The starting design was a 126-residue nanobody (VHH) that could not be placed on its target with any confidence. That target was the thiamine biosynthesis protein ThiS from Aquificaceae. Every structure and every effect on binding described here came from computation, not from experiment.

Target sequence: MRIKVNGEYFDFEKPINILELIEFFGVKLRPVGLAVAINEDIVPKSKYQETFVKDGDCVEIIELVGGG

Starting nanobody: QVQLQESGGGLVQAGGSLRLSCAASGSTSSINVMGWYRQAPGKEREFVAGILIGIGRSYADSVKGRFTISRDNAKNTVYLQMNSLKPEDTAVYYCAVGLGRVPLGQIKGASAYDYWGQGTQVTVSS

A model of the two together, with the target as the first chain:
């Protein structure tokens, strides 16, 4: 399975959901400052675990990482 | 400690193919990431491809669609299948492994890798 994440291509050996995807990219689930879109459609955080990426998907992981 | 031995380099005509191998030995049970880098004369060493074991793979844009990284689970061996080779691919190719857990998006960084091989020369003639 090949997908594009934030403009770069990655191959995955097994189906993955959005919770696993953000974990693999070092991103922690949080209520504010995080958004994930698949093919330009924002996925609600409540749906991350049940939403699987598919071959050819374009994923955007958007983090507001400030205030430190 | 981990020891790395690359093989499979050589001279090939443009459009041809080569398969590089890298065998890891020593304390290999803790290897989490395996990758390939290359360095052309007069250039900085650059990432080519990497595997975060059990998770996924990443490729440099310049080799996407032409190179495939793979791993033999039983032998701690990583491979680089290089197809449609171009003169620009001429370089010394280095195998690297890392023991730490890193995010998949960070395996393009040299800091993800703790041990490096001595390199194998790949020369692509026009």
């Amino acid at each position: 399975m090949r997908i594009k994440v934030n403009g770069e291509y990655f191959d995955f050996e097994k189906p993955i959901n959005i919770l696993e995807l953000i974990e693999f990219f070092g991103v922690k689930l949080r209520p504010v400052g995080l958004a994930v879109a698949i093919n330009e459609d924002i996925v609600p955080k409540s749906k991350y675990q049940e939403t699987f990426v598919k071959d050819g998907d374009c994923v955007e992981i958007i983090e507001l990482v400030g205030g430190g | 400690q981990v020891q790395l031995q690359e093989s499979g380099g050589g001279l090939v005509q443009a459009g041809g193919s080569l398969r590089l191998s890298c065998a890891a030995s020593g304390s290999t049970s803790s290897i989490n990431v395996m990758g390939w880098y290359r360095q052309a004369p007069g250039k900085e060493r650059e990432f080519v491809a990497g595997i975060l074991i059990g998770i996924g793979r990443s490729y440099a844009d310049s080799v996407k669609g032409r190179f495939t990284i793979s791993r033999d689970n039983a032998k701690n061996t990583v491979y680089l299948q290089m197809n449609s080779l171009k003169p620009e691919d001429t370089a010394v190719y280095y195998c690297a492994v890392g023991l730490g857990r890193v995010p998949l998006g960070q395996i393009k960084g040299a800091s993800a890798y703790d041990y490096w091989g001595q390199g194998t020369q790949v020369t692509v003639s026009s």

Residues were numbered sequentially along each chain, not by an antibody scheme. All mutations were in the binder, and each mutant was built from and compared with the best design so far, called the template.

## Mutant 1

Arg101 to Lys in the binder's CDR3 left predicted binding about level. The exchange preserved the positive charge, and neither version had a reliable placement on the target. The starting design remained the template.

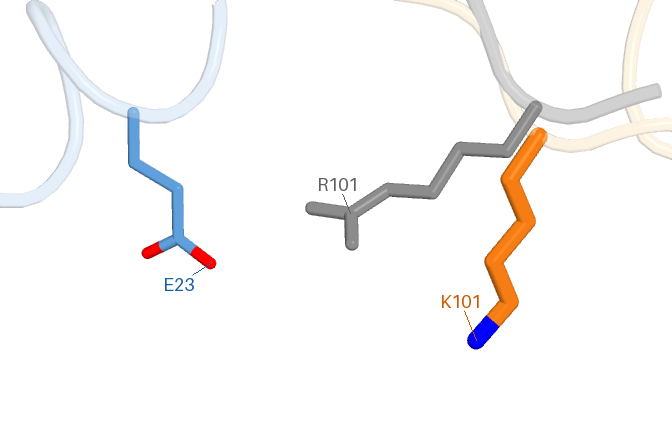
Arg101 to Lys near target Glu23, with the old side chain in gray, the new one in orange and the target in blue. These views use one predicted model apiece and draw its polar contacts as dashes; the description keeps to bonds found in a majority of the models.

## Mutant 2

The net result of Gly56 to Asp, in CDR2, was poorer predicted binding. An acid now stood where there had been no side chain, but neither complex was defined well enough to show why this hurt.

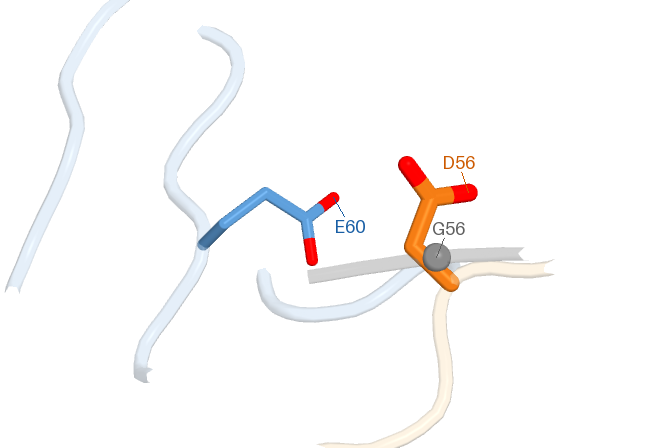
Gly56 to Asp with target Glu60, the old binder laid onto the new pose.

## Mutant 3

Changing Gly56 to Arg loosened the binder's modelled hold, and the pose stayed uncertain. Since opposite charges had both lost ground here, the sign of the charge was probably not the issue.

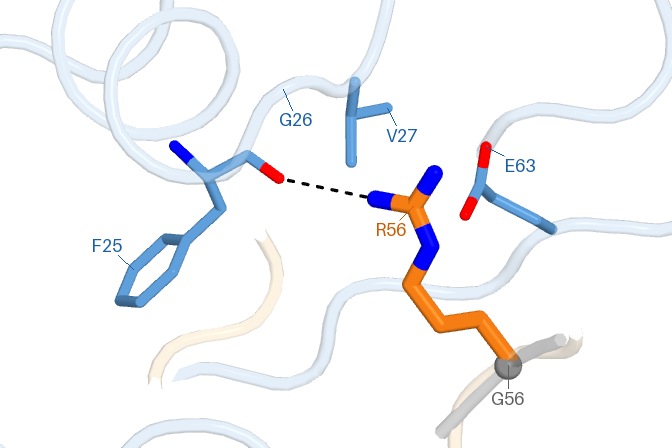
Gly56 to Arg with target Phe25, Gly26, Val27 and Glu63, the old binder superposed on the new pose.

## Mutant 4

Ile55 to Pro in CDR2, with Gly105 to Asn and Lys108 to Arg in CDR3, weakened predicted affinity. Proline restricts the backbone and removes its amide hydrogen, but no dependable contacts tied the loss to any one mutation.

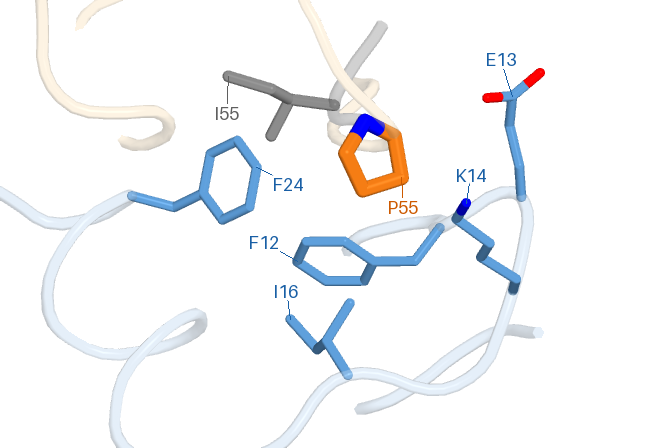
Ile55 to Pro among target Phe12, Glu13, Lys14, Ile16 and Phe24.

## Mutant 5

The combined effect of Ile55 to Asp, Arg57 to Asn and Ser58 to Glu was to reduce computed binding. CDR2 became considerably more acidic, though the binder's position was too uncertain to establish that as the cause.

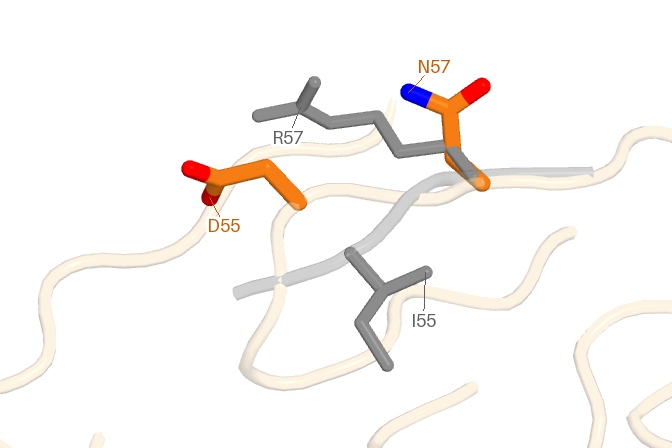
Arg57 to Asn and Ile55 to Asp, the old binder laid onto the new pose, with no target residue close enough to draw.

## Mutant 6

With Ile55 to Arg alone, predicted binding deteriorated. No trustworthy pose emerged, but the result suggested that this position suited a hydrophobic side chain better than a long, charged one.

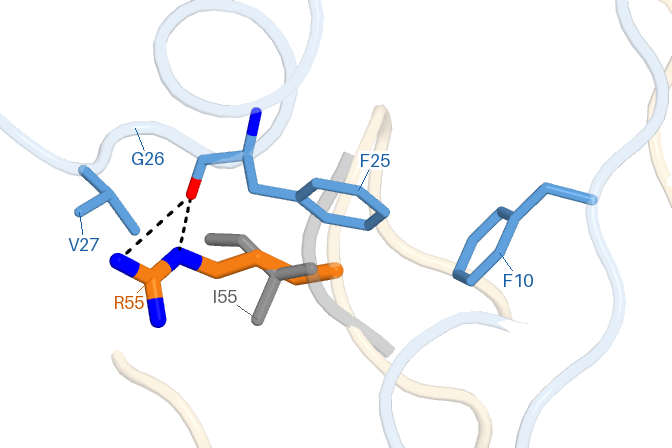
Ile55 to Arg with target Phe10, Phe25, Gly26 and Val27, the old binder superposed on the new pose.

## Mutant 7

Ser58 to Val and Tyr59 to Asp in CDR2, with Pro103 to Leu in CDR3, left modelled binding roughly flat. The binder still lacked a settled position, and the mutations could have been individually neutral or have offset one another.

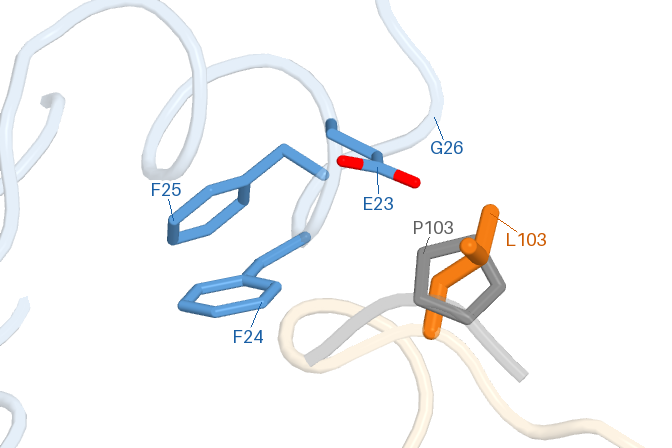
Pro103 to Leu beside target Glu23, Phe24, Phe25 and Gly26.

## Mutant 8

Gly56 to Glu, Arg57 to Tyr and Pro103 to Ala together resulted in poorer predicted binding. This agreed with the earlier losses from charge at position 56, although the accompanying mutations and an unresolved pose left the cause open. The starting design was still the template.

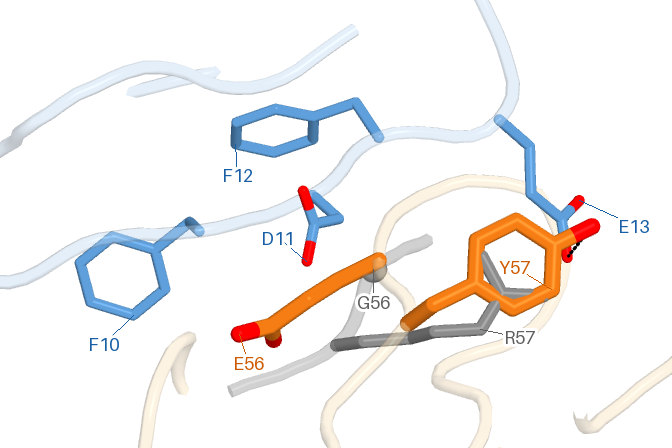
Arg57 to Tyr and Gly56 to Glu beside target Phe10, Asp11, Phe12 and Glu13.

## Mutant 9

Changing Gly56 to Ala tightened the binder's predicted hold. For the first time the complex had a credible pose, with Ala56 resting against Phe12 in a target strand. A methyl group offers a small nonpolar surface to an aromatic ring and also limits backbone freedom, and either effect may have settled CDR2. This mutant became the template.

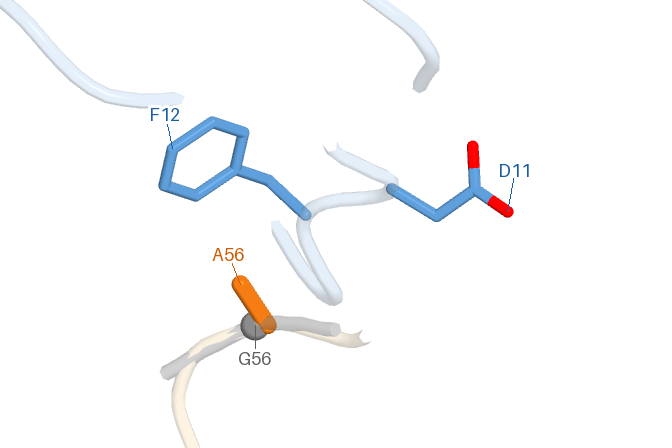
Gly56 to Ala beside target Asp11 and Phe12.

## Mutant 10

Ala56 to Tyr greatly weakened predicted affinity. Alanine had lain against target Phe12, whereas the tyrosine mutant could not be reliably placed. The space beside that ring was probably too small for a second one.

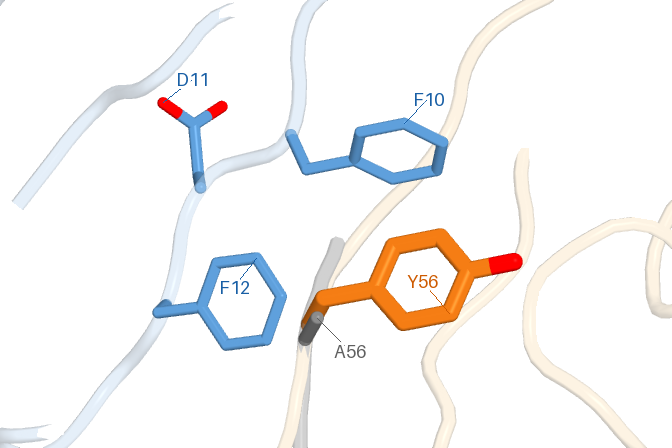
Ala56 to Tyr beside target Phe10, Asp11 and Phe12.

## Mutant 11

The effect of Ile55 to Ala was to reduce computed binding sharply. In the template, Ile55 nestled against target Phe12 and Phe24 and formed a main-chain hydrogen bond with the backbone of target Glu13. With alanine, the defined pose was lost. Because alanine can make the same backbone bond, the missing hydrophobic bulk was the likelier cause.

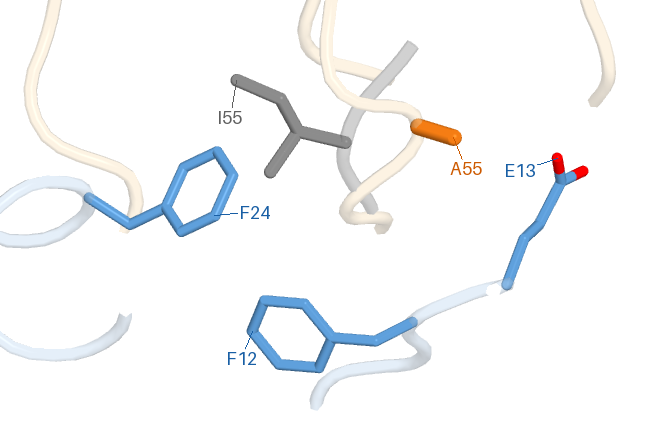
Ile55 to Ala with target Phe12, Glu13 and Phe24.

## Mutant 12

With Ser58 to Gln, predicted binding improved. Serine had contacted target Phe10, and glutamine kept that contact while adding a hydrogen bond to target Glu8. The longer side chain plausibly carried its amide within reach of the acid. The mutation joined Ala56 in the template.

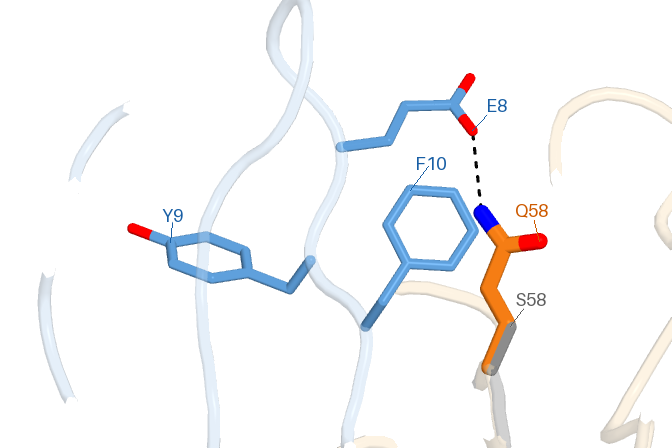
Ser58 to Gln beside target Glu8, Tyr9 and Phe10.

## Mutant 13

Ala110 to Glu in CDR3 left predicted binding essentially level. Neither residue made lasting contact with the target, which probably explained why the added charge mattered little. It was not retained.

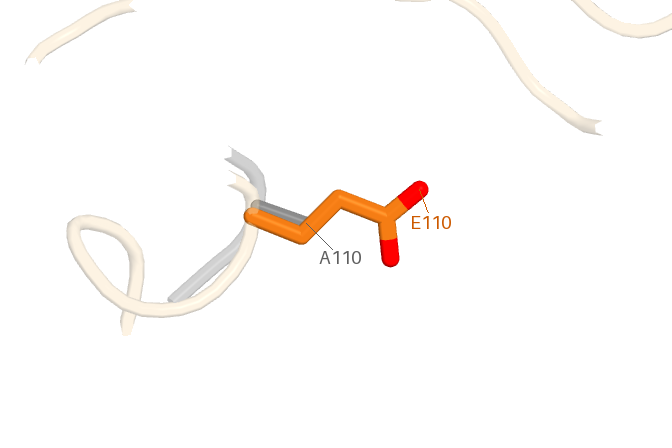
Ala110 to Glu, with no target residue close enough to draw.

## Mutant 14

The result of Ala56 to Phe was far poorer modelled binding. Alanine's fit against target Phe12 gave way to an indeterminate pose. As phenylalanine lacks the hydroxyl of tyrosine, the two large losses pointed to ring bulk as the shared problem.

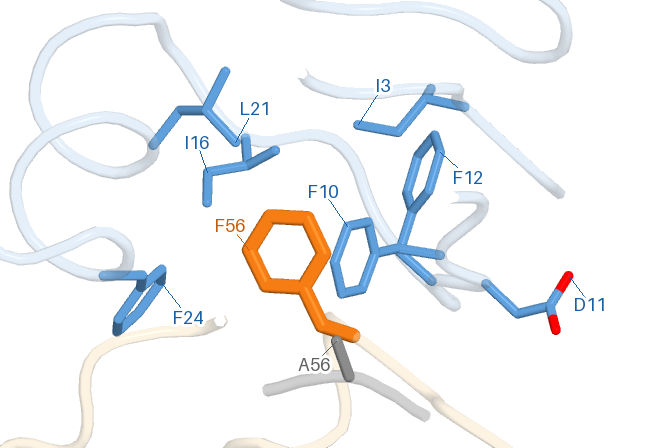
Ala56 to Phe among target residues including Phe10, Asp11, Phe12 and Phe24.

## Mutant 15

Changing Gln58 to Ile loosened the predicted hold on the target. Isoleucine still lay against target Phe10, but its hydrocarbon side chain could not hydrogen-bond to target Glu8. This supported the inference that glutamine's advantage came from its polar tip, and Gln58 stayed.

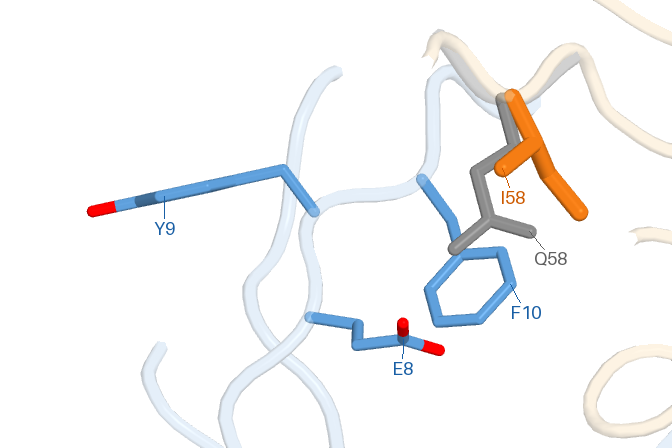
Gln58 to Ile beside target Glu8, Tyr9 and Phe10.

## Mutant 16

Met34 to Thr in CDR1, with Pro103 to Tyr and Gly105 to Ser in CDR3, improved predicted affinity. Pro103 had contacted target Phe25 and Gly26, and the larger tyrosine reached target Phe24 as well. Gly105 had only grazed target Phe25, whereas serine sat against it. Position 34 had no persistent target contact in either form.

Fuller coverage of the two aromatic rings was a plausible explanation, but no mutation was tested alone, and an indirect effect of Thr34 could not be excluded. All three entered the template.

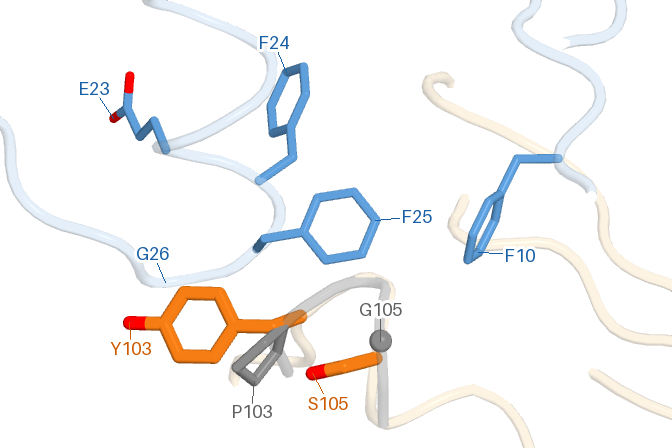
Pro103 to Tyr and Gly105 to Ser with target Phe10, Glu23, Phe24, Phe25 and Gly26.

## Mutant 17

Ala110 to Glu, repeated on the new template, left computed binding much as it was. Despite the nearby changes in CDR3, neither alanine nor glutamate engaged the target steadily, and alanine was kept.

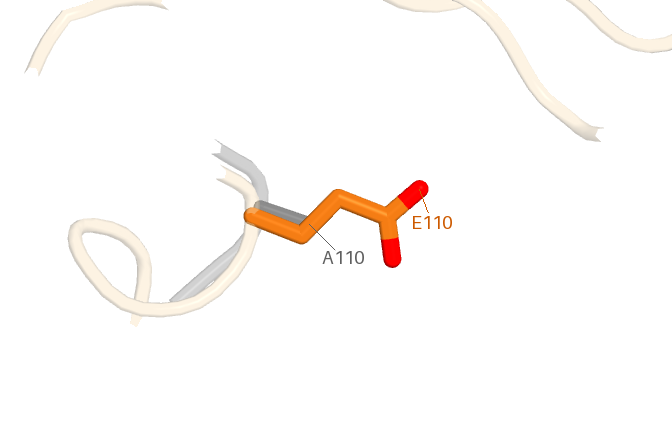
Ala110 to Glu, with no target residue within drawing range.

## Mutant 18

With Gly109 to Arg, predicted binding held steady. Like glycine, the long, positive side chain found no stable partner on the target from this CDR3 position. The template was unchanged.

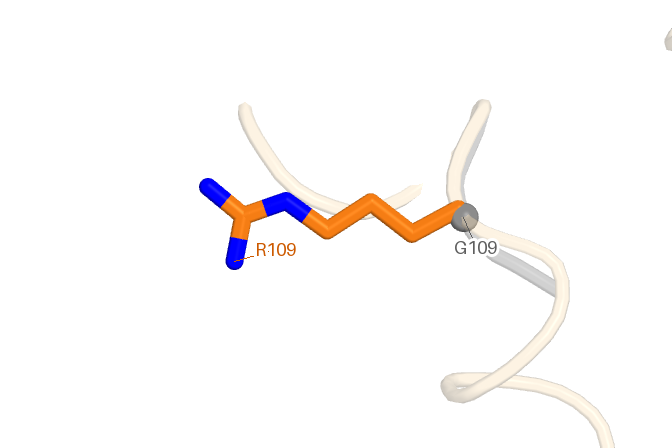
Gly109 to Arg, with no target residue near enough to show.

## Mutant 19

Leu52 to Ser in CDR2, combined with Gly109 to Arg and Ala110 to Glu, left modelled binding about flat. None of these positions touched the target consistently before or after, in keeping with their tolerance of changes in size and charge. The mutations were not carried forward.

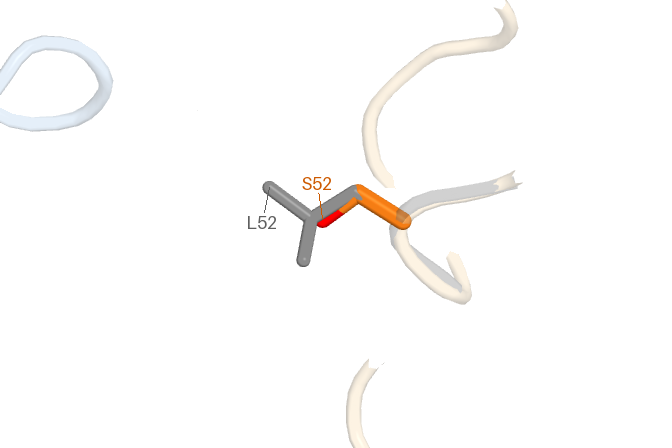
Leu52 to Ser, with no target residue close enough to draw.

## The final design and what the target favored

Mutant 16 was the best design overall, with far better predicted binding than the start. It carried Met34 to Thr, Gly56 to Ala, Ser58 to Gln, Pro103 to Tyr and Gly105 to Ser.

Final nanobody: QVQLQESGGGLVQAGGSLRLSCAASGSTSSINVTGWYRQAPGKEREFVAGILIGIARQYADSVKGRFTISRDNAKNTVYLQMNSLKPEDTAVYYCAVGLGRVYLSQIKGASAYDYWGQGTQVTVSS

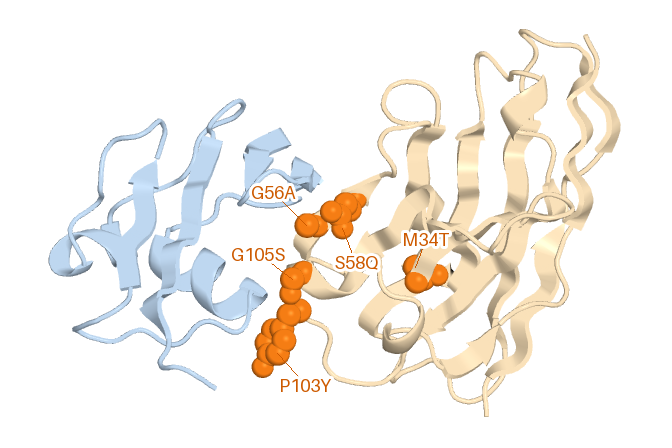
The whole final complex, with the target in pale blue, the binder in pale orange and the side chains that differ from the start as orange spheres.

The interface was modelled with moderate confidence and centred on target Phe10 and Phe12, in a strand, and Phe24 and Phe25, in a helix. CDR2 followed the strand into the adjoining loop, with backbone hydrogen bonds from binder Arg57 to target Asp11 and from binder Ile55 to target Glu13. In CDR3, Leu104 contacted all four phenylalanines and made a backbone hydrogen bond to target Phe24. Binder Lys108 formed a salt bridge with target Glu8, and framework Lys64 leaned against target Arg2.

The predictions favored a binder that covered this aromatic patch with closely fitted side chains and offered polar partners to target Glu8. In CDR2, that meant a substantial hydrophobic residue such as isoleucine at 55, the small methyl of alanine at 56, and a hydrogen-bond donor with the reach of glutamine at 58. In CDR3, they favored Tyr103 and Ser105 around the hydrophobic Leu104, with a positive residue at 108, although the first two were supported only as a set with Thr34, and the roles of 104 and 108 rested on contacts alone. The mutations tried at 52, 109 and 110 offered no predicted gain. The changes to avoid, according to the predictions, were charge or aromatic bulk at 56, a shortened or charged side chain at 55, and loss of the polar tip at 58.